Minibinder variants against a Prevent-host-death family protein

A lone tryptophan marked the binding site on the target, a Prevent-host-death family protein from Actinomycetes. From the helix bearing it, the site ran across a short second helix and along a proline-rich tail. The binder was a helical minibinder of 92 residues. None of these designs was made or assayed, so every structure and outcome here is a prediction.

Target sequence: MTAIPAEANLSDLLNKPKATLARLASSRRILLHRRDAEDLVITTAERAAADSAMVRDTTRLFREMMRQDPMVMTLAVQVLPAVFPWVRHLPEDARKEFAAKWLDVLAAAGELDNGAAVETVVAAWQHTAEIYADPELFAILTRDHDGTDYGPVPPPVIPE

Starting binder: MAEMAELNDQNQKKYGEIDIEATFEVVKKYLKKLKRENRSSFSPEDREEIRKDFKKMLLEQGKSEKEAERIGILMTYDFSVWVGEQQELASQ

Predicted complex (target, then binder):
């Protein structure tokens, strides 16, 4: 038995707005399907704000704990695979970098209601971890080569 | 390490908003090229191709010609340095 969010088509909202929105009384949010685009979610501003506050408050707690005791970050990195299983493919220094950045963007997201930066950081680090996890790609980074080496990368030159 | 953190973090000041999925498709494409050609680093010709692919991606995302050119150059540099850093780490 699964509690499923209320679902509607965009046309339901456009044709029957009162009936469609009245479902927010019995469901915290409505999943709104569109034909050729990503689904949308409808909720009240109060409910959206409450969810954001939950993230903000949790993030503030963790950041204050880390400020008080550096070992809190060490523990966070240690348990990080329980949250993001793919981080185990990252080298230890990279896991620490990800953890620090993730918590920074979470704090900013809660204070500024900006989740897009969080999604971007997680996606970029997950793709990096996938490179390390792919044996063919990992071999490129770690194998002994007798091929051509073009030397140090020259600094970029930006046209005017 | 520092260069990889910038690419991974998608530094908003340096790159602005970019399409992460498309970015990593370019990254994977050229890592596979190094493997096919049994090479440890990108040639100048490779870097020119990488730059063009990043620029094309950025133009399709709606960046101006000038911004797509600038960001494409920066992304190519950061990617190229990252490859060298990973190979150096593997040698330790």
């Amino acid at each position: 038995m699964t509690a499923i969010p209320a679902e509607a088509n965009l046309s339901d909202l456009l044709n029957k707005p009162k009936a469609t929105l009245a479902r927010l009384a019995s469901s915290r949010r409505i999943l709104l399907h569109r034909r050729d685009a990503e689904d949308l979610v409808i909720t009240t501003a109060e409910r959206a704000a409450a969810d954001s506050a939950m993230v903000r408050d949790t993030t503030r707690l963790f950041r204050e704990m880390m400020r008080q005791d550096p070992m809190v970050m060490t523990l966070a990195v240690q348990v990080l695979p329980a949250v993001f299983p793919w981080v185990r493919h990252l080298p230890e220094d990279a896991r620490k970098e990800f953890a620090a950045k993730w918590l920074d963007v979470l704090a900013a997201a809660g204070e500024l209601d900006n989740g897009a930066a969080v999604e971007t950081v997680v996606a970029a680090w997950q793709h990096t971890a996938e490179i390390y996890a792919d044996p063919e790609l990992f071999a490129i980074l770690t194998r002994d080569h007798d091929g051509t080496d073009y030397g140090p990368v020259p600094p970029p030159v930006i046209p005017e | 390490m520092a260069e990889m953190a910038e690419l991974n973090d998608q530094n908003q000041k340096k790159y602005g908003e970019i399409d992460i999925e498309a970015t990593f498709e370019v990254v994977k494409k050229y890592l596979k090229k190094l493997k096919r050609e049994n090479r440890s680093s990108f040639s100048p010709e490779d870097r020119e191709e990488i730059r063009k692919d990043f620029k094309k991606m950025l133009l399709e995302q709606g960046k101006s010609e000038k911004e797509a050119e600038r960001i494409g150059i920066l992304m190519t540099y950061d990617f190229s340095v990252w490859v060298g850093e990973q190979q150096e780490l593997a040698s330790q």

Each variant was built on the reference, the best design up to that point, and compared with it. The starting binder was the first reference.

Variant 1. Y77M, in the binder's fourth helix, came out far behind in the prediction. The tyrosine had lain along target V153, P154, P155 and P156, and with methionine the binder could not be placed reliably. Aromatic rings stack well against prolines, so a flexible chain may have been a poor substitute, although this did not show that only a ring would serve. Y77 was kept.

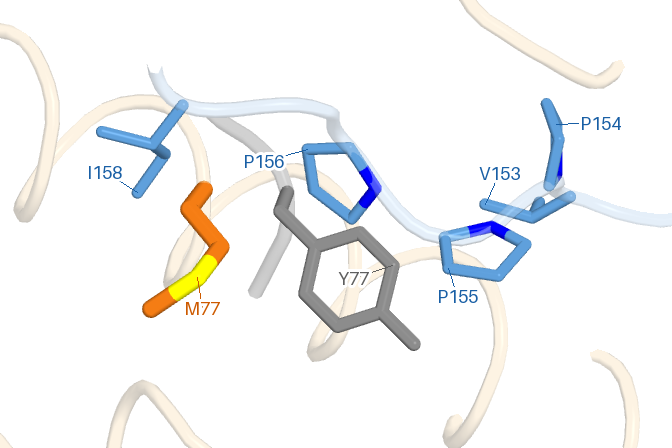
Y77M beside target V153, P154, P155, P156 and I158, with the old side chain in gray, the new one in orange and target residues in blue. These views use one predicted model apiece and draw its polar contacts as dashes; the text counts only contacts that most of the models share.

Variant 2. E3F, in the binder's N-terminal loop, came out ahead in the prediction and became the reference. Neither side chain held a steady contact with the target. Elsewhere, binder Q87 gained a hydrogen bond to the backbone of target I140, while binder N8, D9 and F24 lost contacts with target T128, W125 and A124, respectively. These shifts did not readily explain the gain.

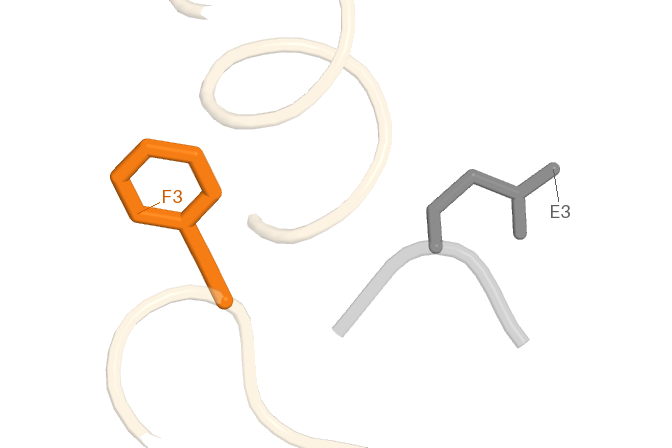
E3F, with the old binder laid onto the new pose and no target residue near enough to draw.

Variant 3. A90I, near the end of the fourth helix, put the design far behind in the prediction. Alanine had rested against target T142, and isoleucine reached L141 as well. Among other shifts, binder Q87 lost its backbone-to-backbone hydrogen bond with target L141. The branched side chain may have crowded a place where the two chains ran close together. A90 stayed.

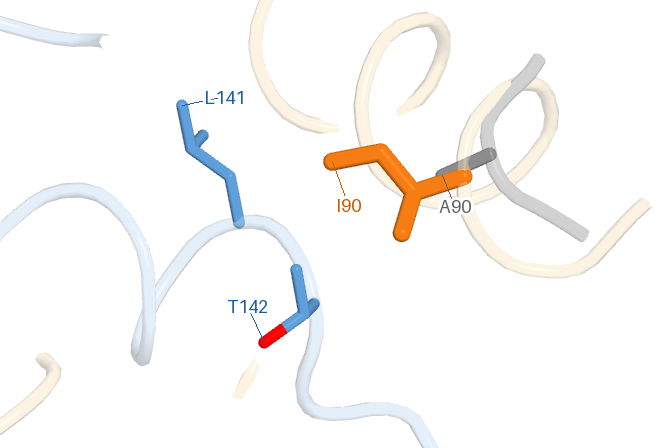
A90I next to target L141 and T142.

Variant 4. With L31Y, in the second helix, the binder came out far behind in the prediction. Leucine had made a nonpolar contact with target L137, whereas the tyrosine variant gave no dependable model of the complex. A longer, rigid side chain with a polar tip probably fitted this aliphatic surface poorly. The reference kept L31.

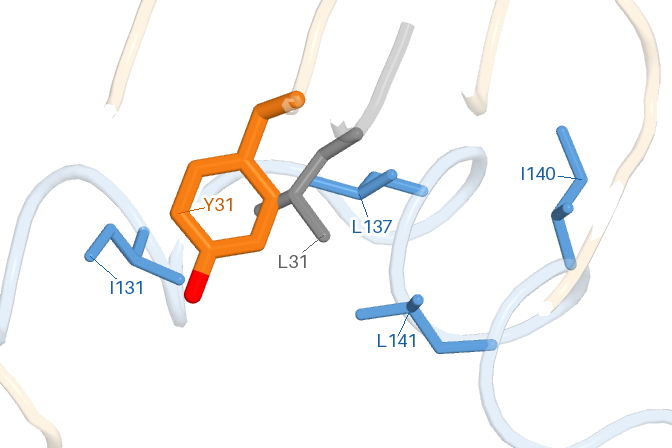
L31Y among target I131, L137, I140 and L141.

Variant 5. F24R, also in the second helix, fell far behind in the prediction. The phenyl ring had sat against target H127, E130 and I131, and no trustworthy binding arrangement emerged with arginine. Although arginine could in principle pair with E130, that possibility apparently did not make up for removing a ring from the histidine and isoleucine. The edit was dropped.

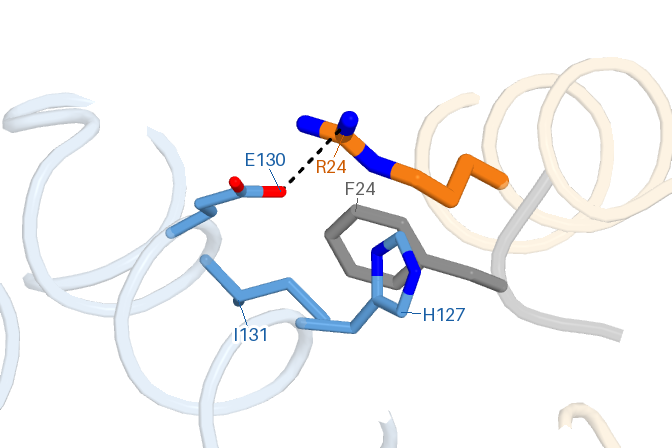
F24R facing target H127, E130 and I131.

Variant 6. The prediction placed E21W, early in the second helix, behind the reference. Glutamate had touched target H127 and hydrogen-bonded to it. Tryptophan spread across target E119, A123 and H127 without that bond. The binder's N-terminus also gained contacts, while its Q86 lost a hydrogen bond to target Y132. A polar partner for H127 may have been worth more than broader coverage, and E21 was retained.

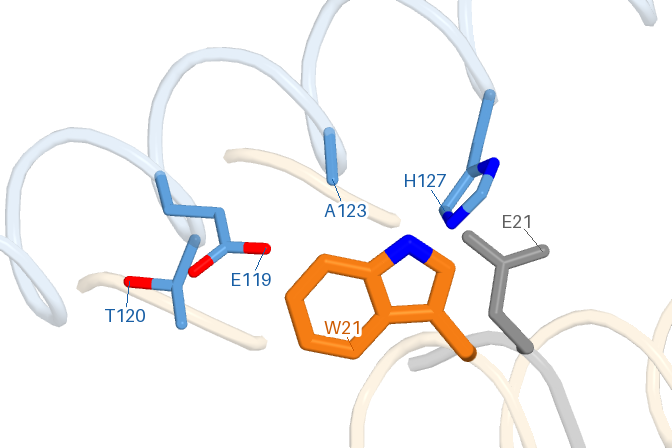
E21W with target E119, T120, A123 and H127.

Variant 7. F24L came out far behind in the prediction. Where phenylalanine had covered target H127, E130 and I131, leucine left the binder's placement uncertain. Since a nonpolar replacement had fared poorly as well as a charged one, hydrophobicity alone seemed insufficient here, and the ring's flat face or reach probably mattered. F24 remained.

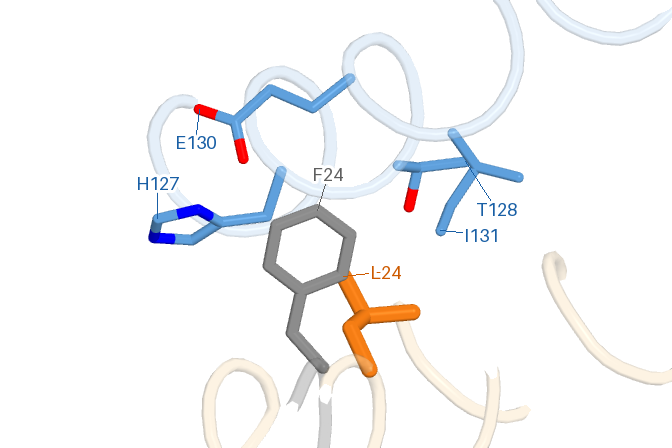
F24L near target H127, T128, E130 and I131.

Variant 8. I20V/G84L, in the second and fourth helices, came out ahead in the prediction. Valine kept isoleucine's contacts with target A123 and A124 but no longer reached T120. Glycine had made no lasting contact, and leucine only grazed target H145, G151 and V153. Replacing glycine may have steadied the helix, or valine may have suited the small alanines, but neither edit was tried alone. Both entered the reference.

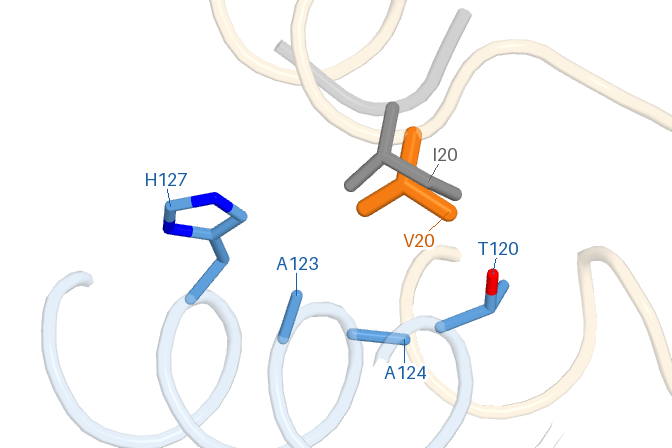
I20V opposite target T120, A123, A124 and H127.

Variant 9. K66E, in the fourth helix, finished level with the reference in the prediction. Lysine had only brushed target E160, the last residue of the chain, and glutamate found no regular partner. So marginal a contact apparently made the sign of the charge unimportant. The edit was not carried forward.

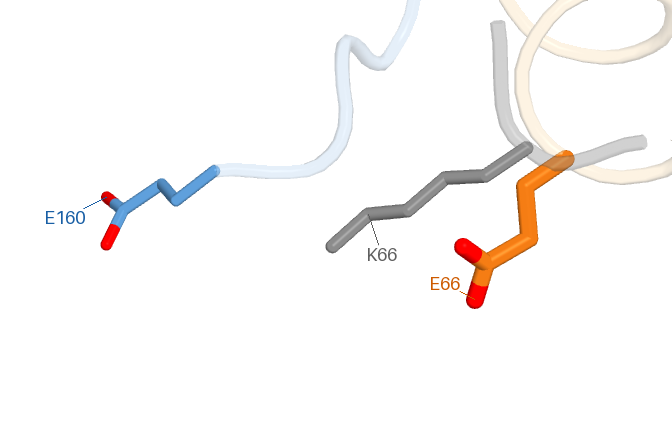
K66E and target E160.

Variant 10. V20L/Q86I landed far behind in the prediction. Leucine touched target A123 and A124, as valine had. In the fourth helix, isoleucine kept glutamine's contact with target L141 but could not hydrogen-bond to Y132. Binder L34 also lost touch with target I140, and binder V83 and the Q87 backbone lost interactions with target L141. The fit around the short target helix may have loosened, though neither edit could be blamed separately. Both were discarded.

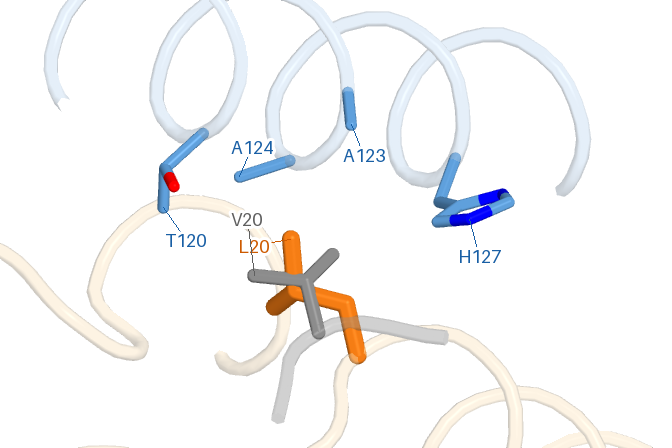
V20L alongside target T120, A123, A124 and H127.

Variant 11. F24Y came out about even in the prediction. Tyrosine still lay against target H127 and I131, and the contact with E130 became a hydrogen bond. Taken with the arginine and leucine variants, this suggested that the aromatic ring was the important feature, with the hydroxyl tolerated but adding no clear benefit. The reference kept phenylalanine.

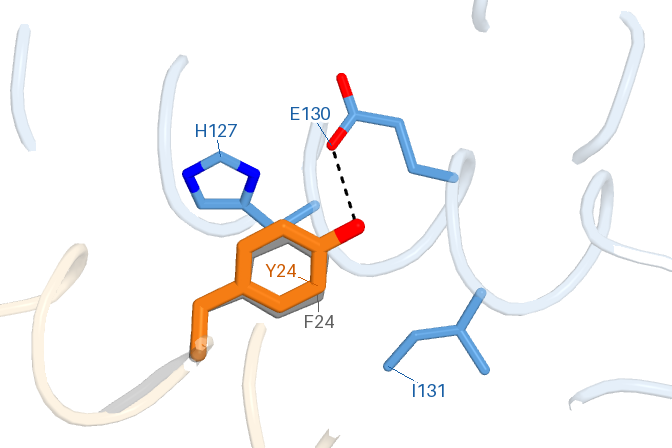
F24Y beside target H127, E130 and I131.

Variant 12. V20P moved the design ahead in the prediction and was carried into the reference. Valine had met target A123 and A124, whereas proline met T120 and A123. The backbones of binder M1 and A2 gained hydrogen bonds to target Y132 and T128, respectively, and A2 settled against W125, the site's tryptophan. Losses included the bond from binder Q86 to target Y132, which therefore looked dispensable. Proline often suits the first turn of a helix, and its rigidity there may have helped seat this end of the binder.

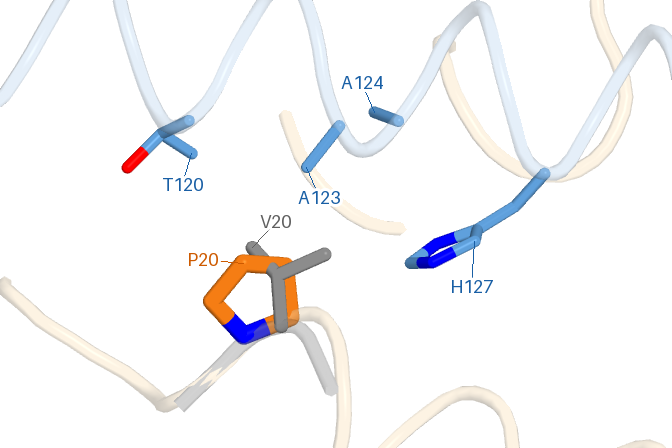
V20P with target T120, A123, A124 and H127.

Variant 13. Q87Y, in the fourth helix, came out neither ahead nor behind in the prediction. Glutamine had hydrogen-bonded to target H145 and the backbones of I140 and L141. Tyrosine gave up those bonds and leaned on target L141, R143 and G147, while binder S40 switched its hydrogen bonding from target R143 to H145 and D149. Gains may have offset losses, and losing the L141 backbone bond was evidently not always costly. Q87 stayed.

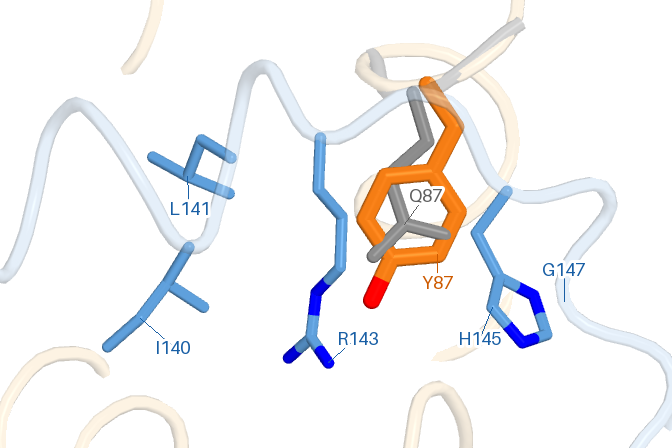
Q87Y amid target I140, L141, R143, H145 and G147.

Variant 14. S41D/Y77V ran level with the reference in the prediction. In the loop after the binder's second helix, serine had hydrogen-bonded to target D149. Aspartate touched target T148, D149 and Y150 and bonded to the backbone there, despite the nearby negative charge of D149. Valine retained only P156 from the target stretch that tyrosine had covered. The loop may have compensated, or valine may have been tolerated better than methionine was in the starting binder. Neither edit was kept.

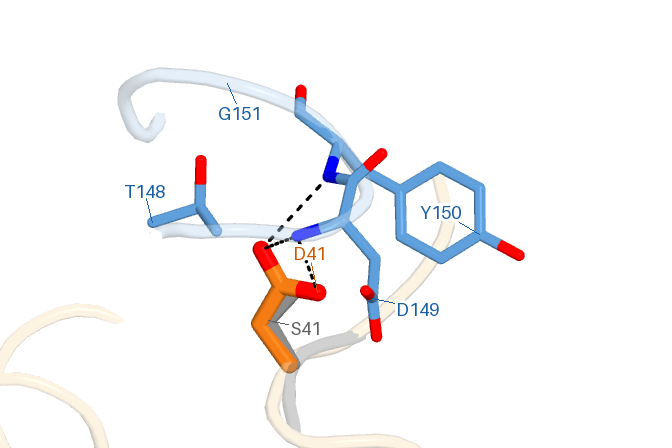
S41D by target T148, D149, Y150 and G151.

Variant 15. K35L, late in the second helix, left the prediction about unchanged. Leucine rested against target E136 just as lysine had, which suggested that this contact relied little on positive charge. Binder N38 and S40 lost their hydrogen bonds to target R143 at no evident cost. The reference was unaltered.

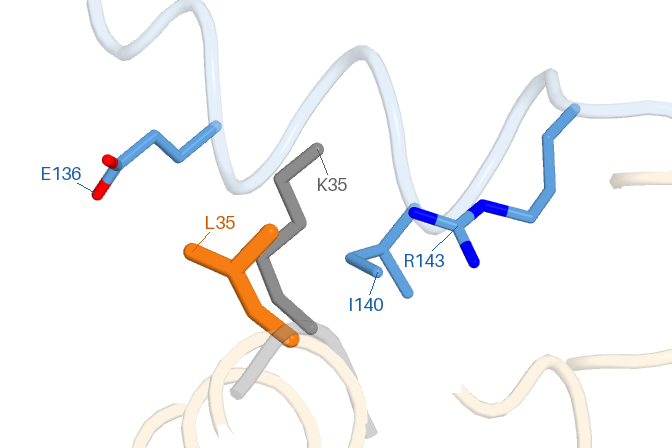
K35L near target E136, I140 and R143.

Variant 16. For N8M, in the first helix, the prediction was essentially a tie. Both side chains touched target A124, and binder E21 lost some contact with target H127. Methionine reached no new partner, so its extra nonpolar surface probably went unused. N8 was retained.

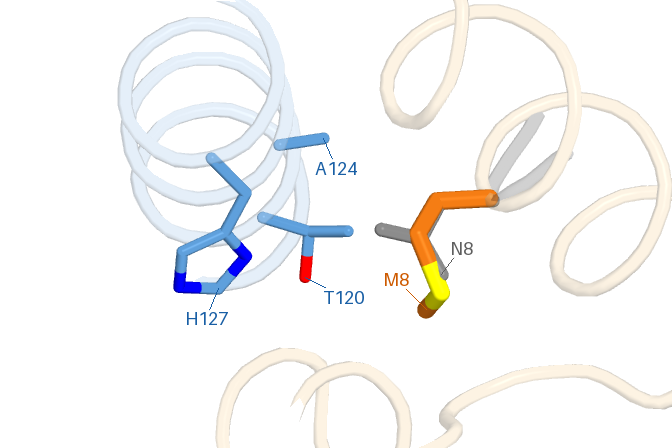
N8M facing target T120, A124 and H127.

Variant 17. E17K/K35E came out on a par with the reference in the prediction. In the loop before the second helix, binder E17 had skimmed target A116, and lysine made no persistent contact. Binder E35 stayed against target E136 and formed a salt bridge with R143, while binder K32 gained one with target D134. Binder N38 and S40 lost their bonds to R143, so the polar changes may have cancelled out. Neither edit was adopted.

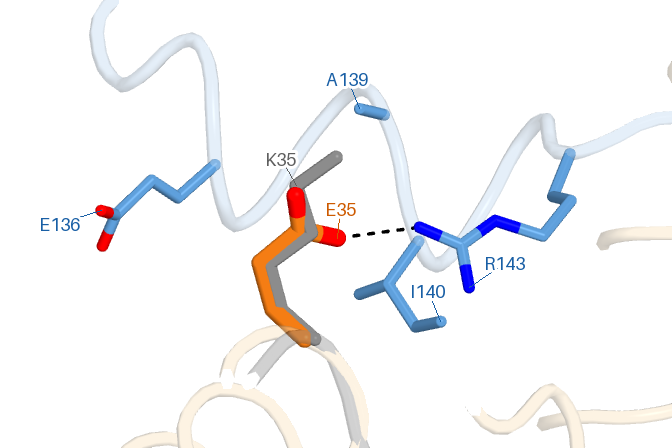
K35E with target E136, A139, I140 and R143.

Variant 18. S40N, in the loop after the second helix, came out level in the prediction. Asparagine preserved serine's hydrogen bond to target R143, touched H145 and bonded through its backbone to D149. However, binder N38 lost its bond to R143, and binder K35 came close to that arginine's positive charge. The loop seemed to have exchanged one workable arrangement for another, and S40 stayed.

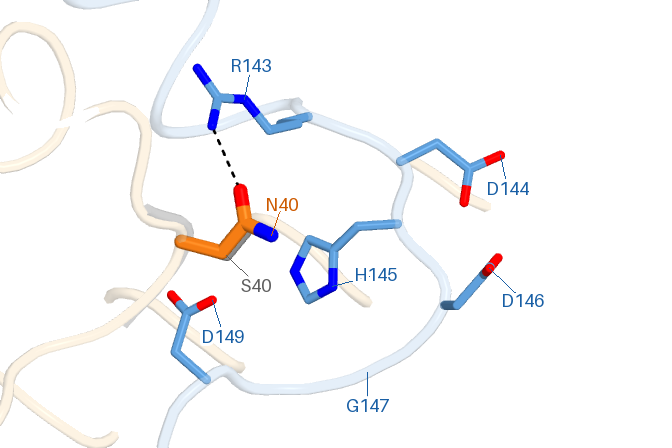
S40N beside target R143, D144, H145, D146, G147 and D149.

The best design overall was variant 12, which carried E3F/I20P/G84L relative to the starting binder and came out far ahead of it in the prediction. Its interface was modelled with confidence. In this complex binder F3, which had no steady partner when introduced, nestled among target T128, I131, Y132, F138 and L141, and binder L84 lay against target H145.

Final binder: MAFMAELNDQNQKKYGEIDPEATFEVVKKYLKKLKRENRSSFSPEDREEIRKDFKKMLLEQGKSEKEAERIGILMTYDFSVWVLEQQELASQ

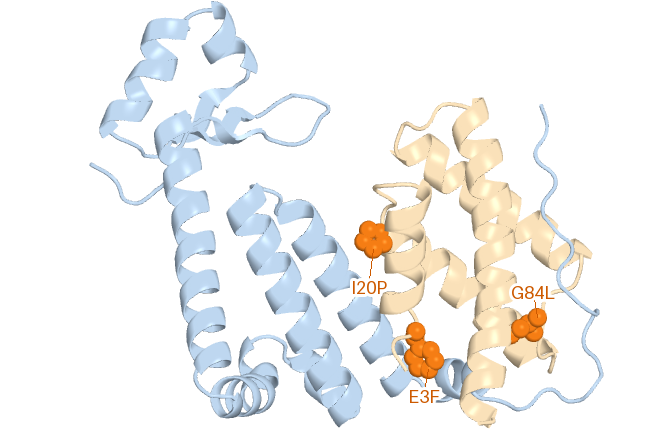
The whole final complex, with the target in pale blue, the binder in pale orange and side chains that differ from the start as orange spheres.

Along the tryptophan-bearing target helix, the predictions favored an aromatic ring at binder position 24, either phenylalanine or tyrosine, against target H127 and I131. They also favored proline over valine at binder position 20, hydrogen-bonding glutamate over tryptophan at 21, and phenylalanine over glutamate at 3. Against the short target helix, from L137 to T142, they preferred leucine at binder position 31 and a small alanine at 90.

Binder I73, L74 and Y77 covered the target's proline-rich tail with largely nonpolar surface. Tyrosine was the best-supported choice at 77, since valine was seen to hold level only alongside S41D. Leucine at 84 was likewise supported only as part of a pair.

The predictions argued against arginine or leucine at binder position 24, methionine at 77, added bulk at 31 or 90, and the V20L/Q86I combination. They were largely indifferent to the edits tried at binder positions 8, 17, 35, 40, 66 and 87. Overall, they favored side chains shaped to the target's nonpolar patches over additional hydrogen bonds or salt bridges around them.